Student: What is the starting design, and how does it sit on its target?

The target is an antibiotic biosynthesis monooxygenase from Saccharopolyspora: MRGIDEVVPGIERPGLVRYRLRGSIVAPDQRPANLVAVRTVDTDGHDAARHLVTDVHDRIAGPPLPQGLVAAHFHISTDGTRVLLYEEWTDAESATTSTHHTEPLTPSNLYHLHRSLTRVS

The binder is a nanobody, numbered sequentially rather than by an antibody scheme: QVQLQESGGGLVQAGDSLRLSCAASGRTFDILIMGWFRQAPGKEREFVAGIQVGLGRTHYADFVKGRFTISRDNVKNTVYLQMNSLKPEDTAVYYCAAAEDLNAWGYPERYDYWGQGTQVTVSS

Backbone model:
Amino acid sequence: MRGIDEVVPGIERPGLVRYRLRGSIVAPDQRPANLVAVRTVDTDGHDAARHLVTDVHDRIAGPPLPQGLVAAHFHISTDGTRVLLYEEWTDAESATTSTHHTEPLTPSNLYHLHRSLTRVS
Amino acid sequence: QVQLQESGGGLVQAGDSLRLSCAASGRTFDILIMGWFRQAPGKEREFVAGIQVGLGRTHYADFVKGRFTISRDNVKNTVYLQMNSLKPEDTAVYYCAAAEDLNAWGYPERYDYWGQGTQVTVSS
Repeated sequence: MRGIDEVVPGIERPGLVRYRLRGSIVAPDQRPANLVAVRTVDTDGHDAARHLVTDVHDRIAGPPLPQGLVAAHFHISTDGTRVLLYEEWTDAESATTSTHHTEPLTPSNLYHLHRSLTRVS
Repeated sequence: QVQLQESGGGLVQAGDSLRLSCAASGRTFDILIMGWFRQAPGKEREFVAGIQVGLGRTHYADFVKGRFTISRDNVKNTVYLQMNSLKPEDTAVYYCAAAEDLNAWGYPERYDYWGQGTQVTVSS
């Protein structure tokens, strides 16, 4: 019995998208993060990317910060064609409730963190 | 890969105005904040004003009190500091700075590029 052949019809495989960190918001209470949300949007060049990142940064920075936010990290691709927002949250409900602050960087991918914090110091 | 060139410094009387300019060249598309700092003899470098590339939001140090205005010409990649009602306390070397960090503002360690400085001297 043969397995099912993998078919990837008509999909171009673009090169790696390189990002550079452009800024962060870190909640002062330093609660542990339990969920990550990754949001992206395509942008029409460096100026559009800078405008979007600064706009979304200002909306999230508040005050007040969105409930449950641990951190938000803002990235622009090196070619200026994409913005990536990496968010850390205490829980999925908080992340889902706060999506309006990140328009138009939807849809998001949500990842539960495996916590292996064996930090010794 | 970014060079900053200040100009417009000089000697003026108290109450006078000066306009400083800072032209940026090189790989400027990574710059998110441009700002002005100053350093008087024997003092630490201090933030004066900053402007966000893109939306153009501005921040000012408290001592500015509406006397200085920062602005930017996107076409020329040039930042200006209009300084009105100058006081002897404003005497310093003024530095232009640029950052690839949205959080830079008043934190000099977050700026990636610095100009050579331009002297502003305000006599009474």

Tutor: Every structure and outcome here is a computed prediction, untested by experiment. The binder covers a helix and neighbouring strand. In CDR1, Phe29 rests on target His46, Asp30 pairs with target Arg20 and Arg22, and Ile31 and Leu32 meet target Arg50. CDR2 follows the helix, where its Arg57 pairs with target Asp58. In CDR3, Glu100 forms a salt bridge to target Arg22, while Leu102 and Asn103 hydrogen-bond to the strand's backbone. This design is our initial template.

Student: What does Arg27Lys/Leu102Ile do to the binder?

Tutor: Predicted affinity decreases sharply. Arg27 has no stable contact, but Leu102 bonds backbone to backbone with target Arg22 and packs against target Arg22, Gly23, Val53, Thr54 and His57. The candidate has no reliable pose. Isoleucine branches nearer the backbone and may fit poorly, though neither substitution is tested alone.

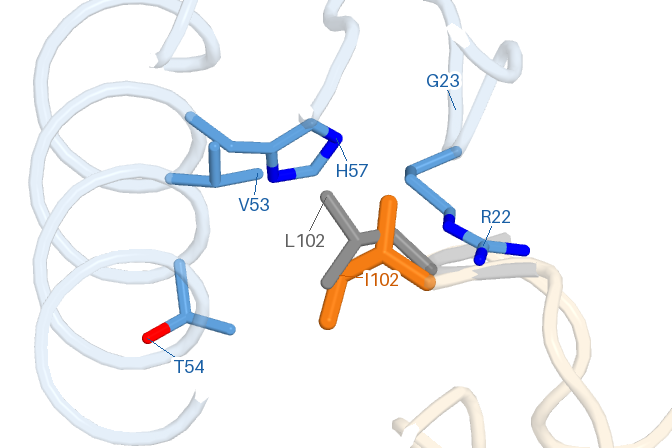
Leu102Ile overlaid on the template pose near target Arg22, Val53 and His57, with the old side chain gray, the new one orange and target residues blue. Only one of the repeated predictions is pictured each time, with dashes for its possible hydrogen bonds; the text counts only contacts that most of the models share.

Student: And Asp30Trp/Glu100Ile?

Tutor: It underperforms badly in silico. Both acids form salt bridges with target Arg22, and Asp30 also reaches target Arg20. Hydrophobic replacements cannot balance those charges, which may be why no convincing complex emerges.

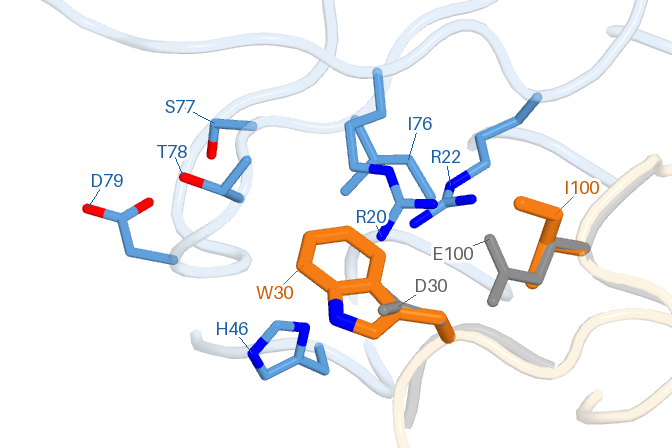
Asp30Trp/Glu100Ile overlaid on the template pose near target Arg20, Arg22 and His46.

Student: What about Glu100Tyr/Leu102Phe?

Tutor: That is expected to hurt greatly. Tyrosine gives up Glu100's salt bridge, and phenylalanine puts a rigid ring where leucine fits between strand and helix. Either could explain why the placement becomes uncertain.

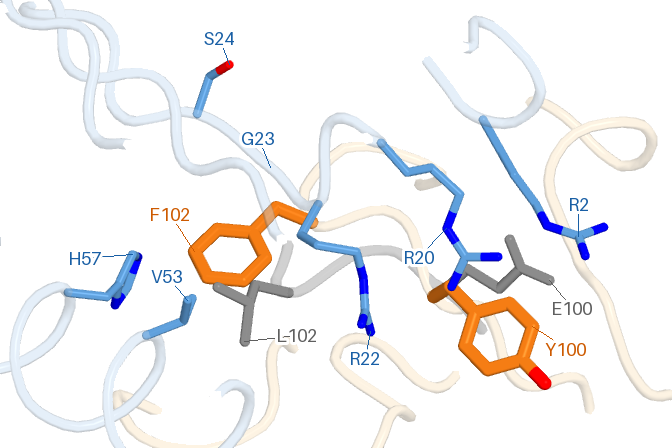
Glu100Tyr/Leu102Phe beside target Arg20, Arg22, Val53 and His57.

Student: How does Thr28Ala/Asp101Lys fare?

Tutor: It falls far below the template in silico. Thr28 only grazes target Arg50, and Asp101 only brushes target Arg22 and Gly23, so lost contacts hardly explain the absence of a dependable pose. A lysine near Arg22 might be repelled.

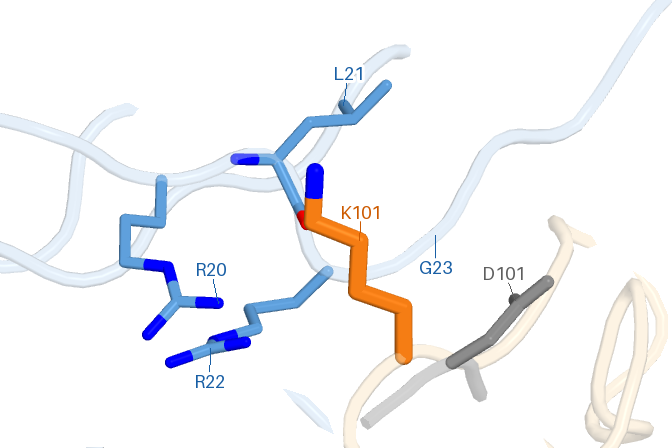
Asp101Lys overlaid on the template pose near target Arg20, Arg22 and Gly23.

Student: What happens with Phe29Ser/Gly54Asn?

Tutor: Predicted affinity increases, and this becomes the template. Ser29 still touches target His46 and adds a backbone hydrogen bond to target Arg50. Gly54 has no steady contact, whereas Asn54 packs against target Arg50 and His51, plausibly filling unused space.

Elsewhere, Glu100 gains a backbone hydrogen bond to target Arg22, and framework Arg72 no longer sits near the like-charged target Arg50. Binder Val53 loses its packing on Arg50, and Leu102 its packing on Arg22. The substitutions share the credit.

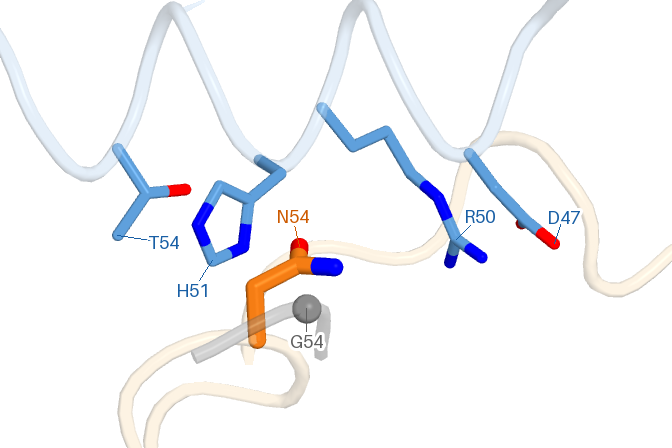
Gly54Asn beside target Asp47, Arg50, His51 and Thr54.

Student: Does Leu55Arg/Asp101Gln change things?

Tutor: It underperforms the new template in silico. Arg55 retains leucine's packing on target Thr54 and Asp55 and adds a salt bridge to the latter. Gln101 skims target Arg22, and Asn103 gains a hydrogen bond to target His57. These contacts don't explain the decline, though an exposed salt bridge may not repay the cost of shedding water.

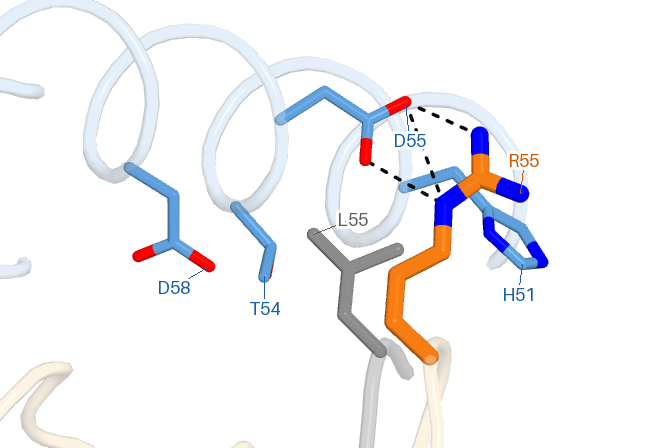
Leu55Arg beside target His51, Thr54, Asp55 and Asp58.

Student: And Ser29Asp/Leu55Ile?

Tutor: Predicted affinity decreases steeply. In the template, Ser29 meets target His46 and Arg50, and Leu55 lies on target Thr54 and Asp55. The candidate finds no trustworthy pose, so either the added charge or the altered branching could be responsible.

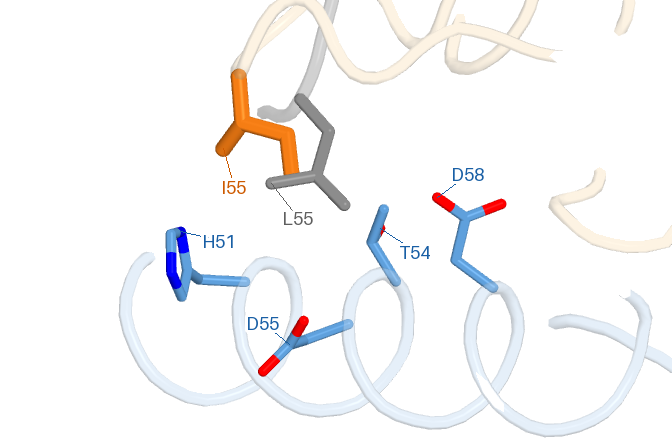
Leu55Ile beside target His51, Thr54, Asp55 and Asp58.

Student: How about Ser29Gln/Arg57Phe?

Tutor: This pair is expected to hurt severely. Phenylalanine cannot reproduce Arg57's salt bridge with target Asp58, and glutamine puts a longer side chain beside target His46. With the binder's placement unresolved, the lost charge pair is only a likely cause.

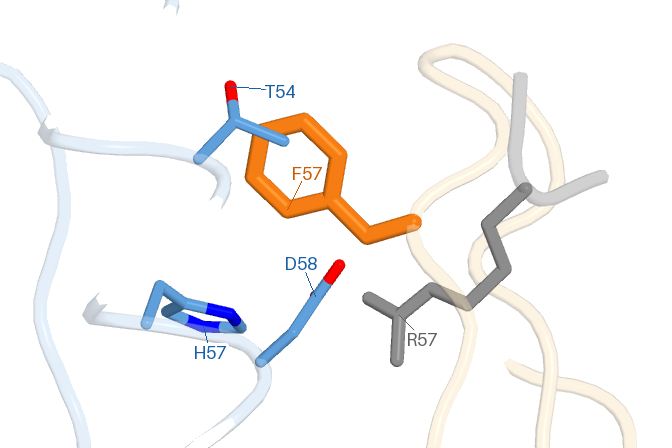
Arg57Phe beside target Thr54, His57 and Asp58.

Student: What comes of Ser29Asp/Asn54Phe?

Tutor: It outperforms the template in silico and replaces it. Asp29 keeps serine's contacts with target His46 and Arg50. Phe54 keeps asparagine's packing on target Arg50 and His51 and extends to target Asp47. A broad ring plausibly suits the flat faces of arginine and histidine, though its contribution isn't isolated. Since Asp29 is accommodated here, suspicion for Ser29Asp/Leu55Ile shifts toward the isoleucine.

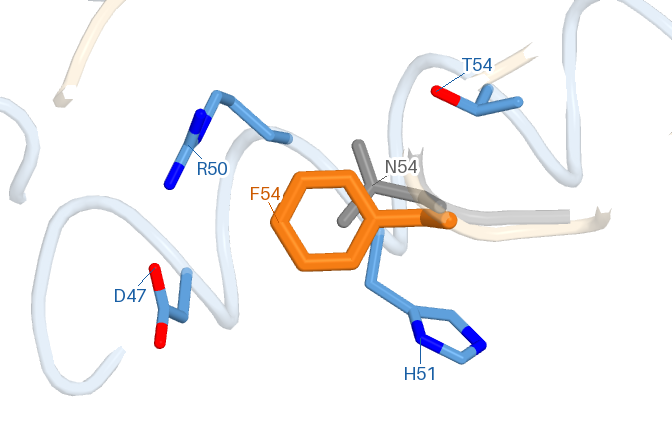
Asn54Phe beside target Asp47, Arg50, His51 and Thr54.

Student: What does Asp30Glu/Leu102Asn do?

Tutor: Predicted affinity decreases greatly, and no credible pose remains. In this template, Asp30 pairs with target Arg20; glutamate preserves the charge but changes its reach. Asparagine puts a polar amide where Leu102 packs on target Val53, Thr54 and His57, probably a poor exchange for a hydrophobic contact.

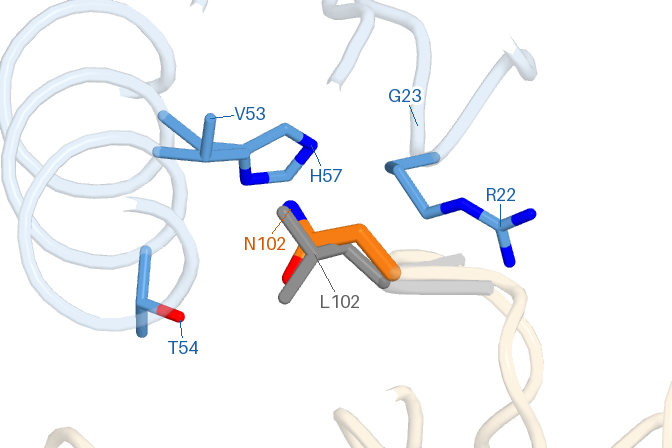
Leu102Asn overlaid on the template pose near target Arg22, Val53, Thr54 and His57.

Student: And Ile31Leu/Val53Leu?

Tutor: These are expected to help, and both carry forward into the template. Leu31 makes the same backbone hydrogen bond to target Arg50 as isoleucine, and binder position 53 has no consistent target contact before or after. The contacts leave the gain unexplained; perhaps the loops pack better internally.

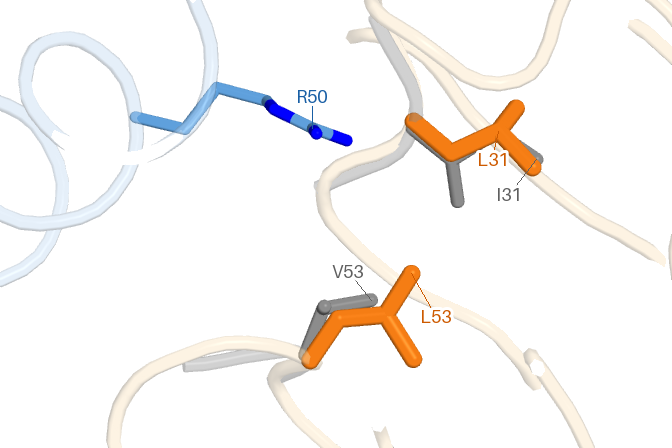
Ile31Leu/Val53Leu with target Arg50.

Student: How does Leu31Glu/Leu32Asn compare?

Tutor: It underperforms by a wide margin in silico. Leu31's backbone bonds to target Arg50, and Leu32 packs against target Arg22 and Arg50, but the candidate has no well-defined pose. Although glutamate near arginine sounds attractive, these leucines may be needed to shape the loop and cover the arginines' hydrocarbon stems.

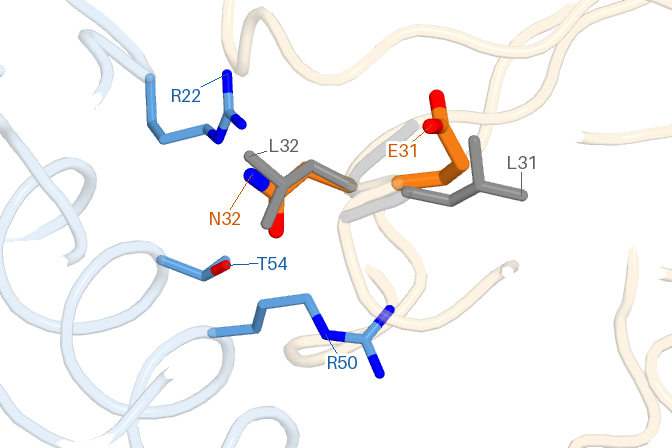
Leu31Glu/Leu32Asn overlaid on the template pose near target Arg22, Arg50 and Thr54.

Student: What about Leu102Ile/Asn103Asp?

Tutor: Predicted affinity decreases heavily. The binder adopts a different pose, with Ile102 against target Leu21 and Ser24, having lost leucine's helix packing and backbone bond to target Arg22. Asn103's hydrogen bonds to target Ser24 and His57 disappear, and Asp103 merely grazes target Val26. Aspartate lacks the amide donor, which may help unseat the loop.

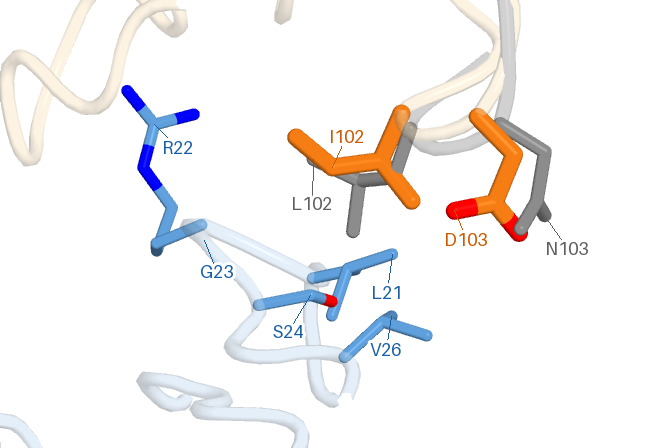
Leu102Ile/Asn103Asp near target Leu21, Ser24 and Val26, with the template overlaid on the candidate's pose.

Student: And Leu31Thr/Asp101Arg?

Tutor: It is expected to hurt substantially. The pose changes, and Thr31 only brushes target Arg22, without leucine's backbone bond to target Arg50. Arg101 loses even aspartate's light contacts. As with Lys101, positive charge may be unwelcome near Arg22, but threonine could also disturb CDR1.

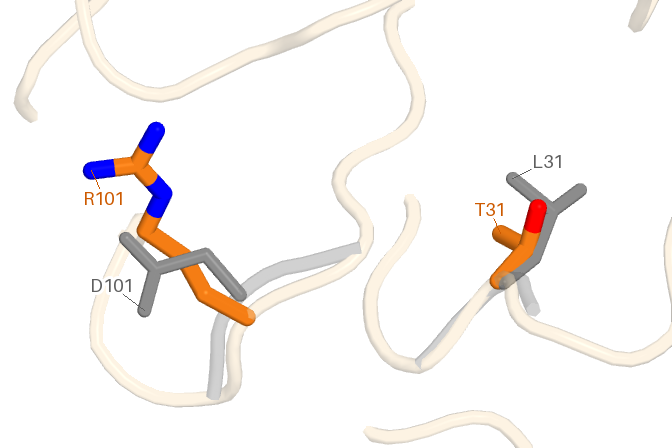
Leu31Thr/Asp101Arg, with the template overlaid on the candidate's pose and no target residue near enough to draw.

Student: What happens with Asp29Ala/Leu55Phe?

Tutor: The candidate underperforms markedly in silico. Ala29 keeps the contacts with target His46 and Arg50, and Phe55 packs on target His51, Thr54 and Asp55 as leucine does. Asp30 loses its packing on target Arg22, which seems too little to explain the drop. Lost negative charge or an awkward ring may contribute.

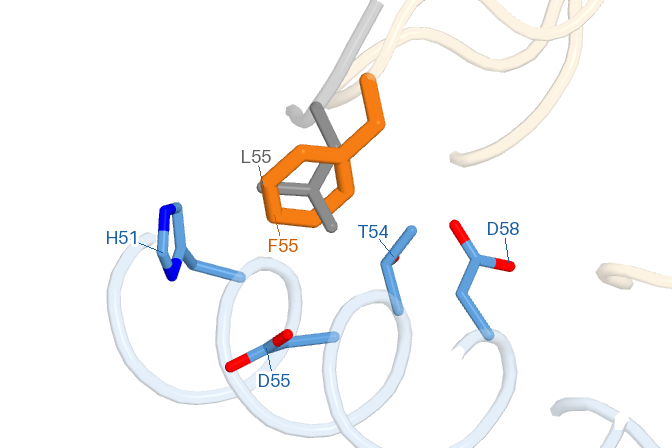
Leu55Phe beside target His51, Thr54, Asp55 and Asp58.

Student: Which design comes out best overall?

Tutor: The template carrying Phe29Asp/Ile31Leu/Val53Leu/Gly54Phe relative to the start, which it far outperforms in silico, with a confidently predicted interface.

Its sequence is: QVQLQESGGGLVQAGDSLRLSCAASGRTDDLLIMGWFRQAPGKEREFVAGIQLFLGRTHYADFVKGRFTISRDNVKNTVYLQMNSLKPEDTAVYYCAAAEDLNAWGYPERYDYWGQGTQVTVSS

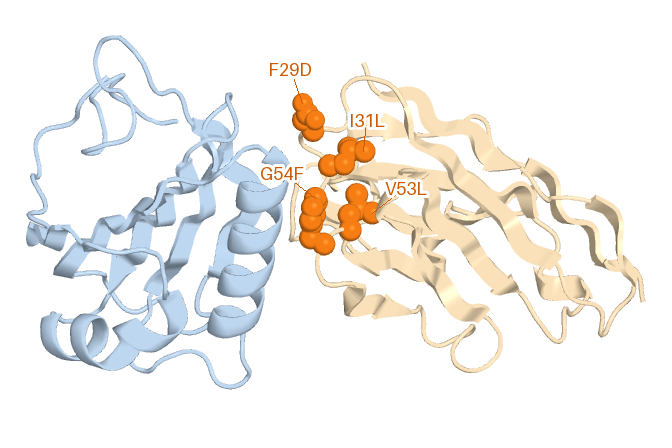
The final complex, with the target pale blue, the binder pale orange and side chains differing from the start as orange spheres.

Student: So what does this target want from a binder?

Tutor: The predictions favor acids at binder positions 30 and 100 facing target Arg22, and Arg57 opposite target Asp58. CDR1 offers backbone hydrogen bonds to target Arg50 from Thr28, Asp29 and Leu31, with Leu32 packing against both target arginines. Along the helix, they favor a broad ring at binder position 54 and leucine at 55. In CDR3, Leu102 joins the strand's backbone while packing on the helix, and Asn103 bonds to target Ser24 and His57.

Because substitutions come in pairs, individual preferences remain inferences. Still, the predictions argue against removing those salt bridges, placing positive charge at binder position 101, making positions 31 and 32 polar, or replacing Leu55 or Leu102, even with isoleucine.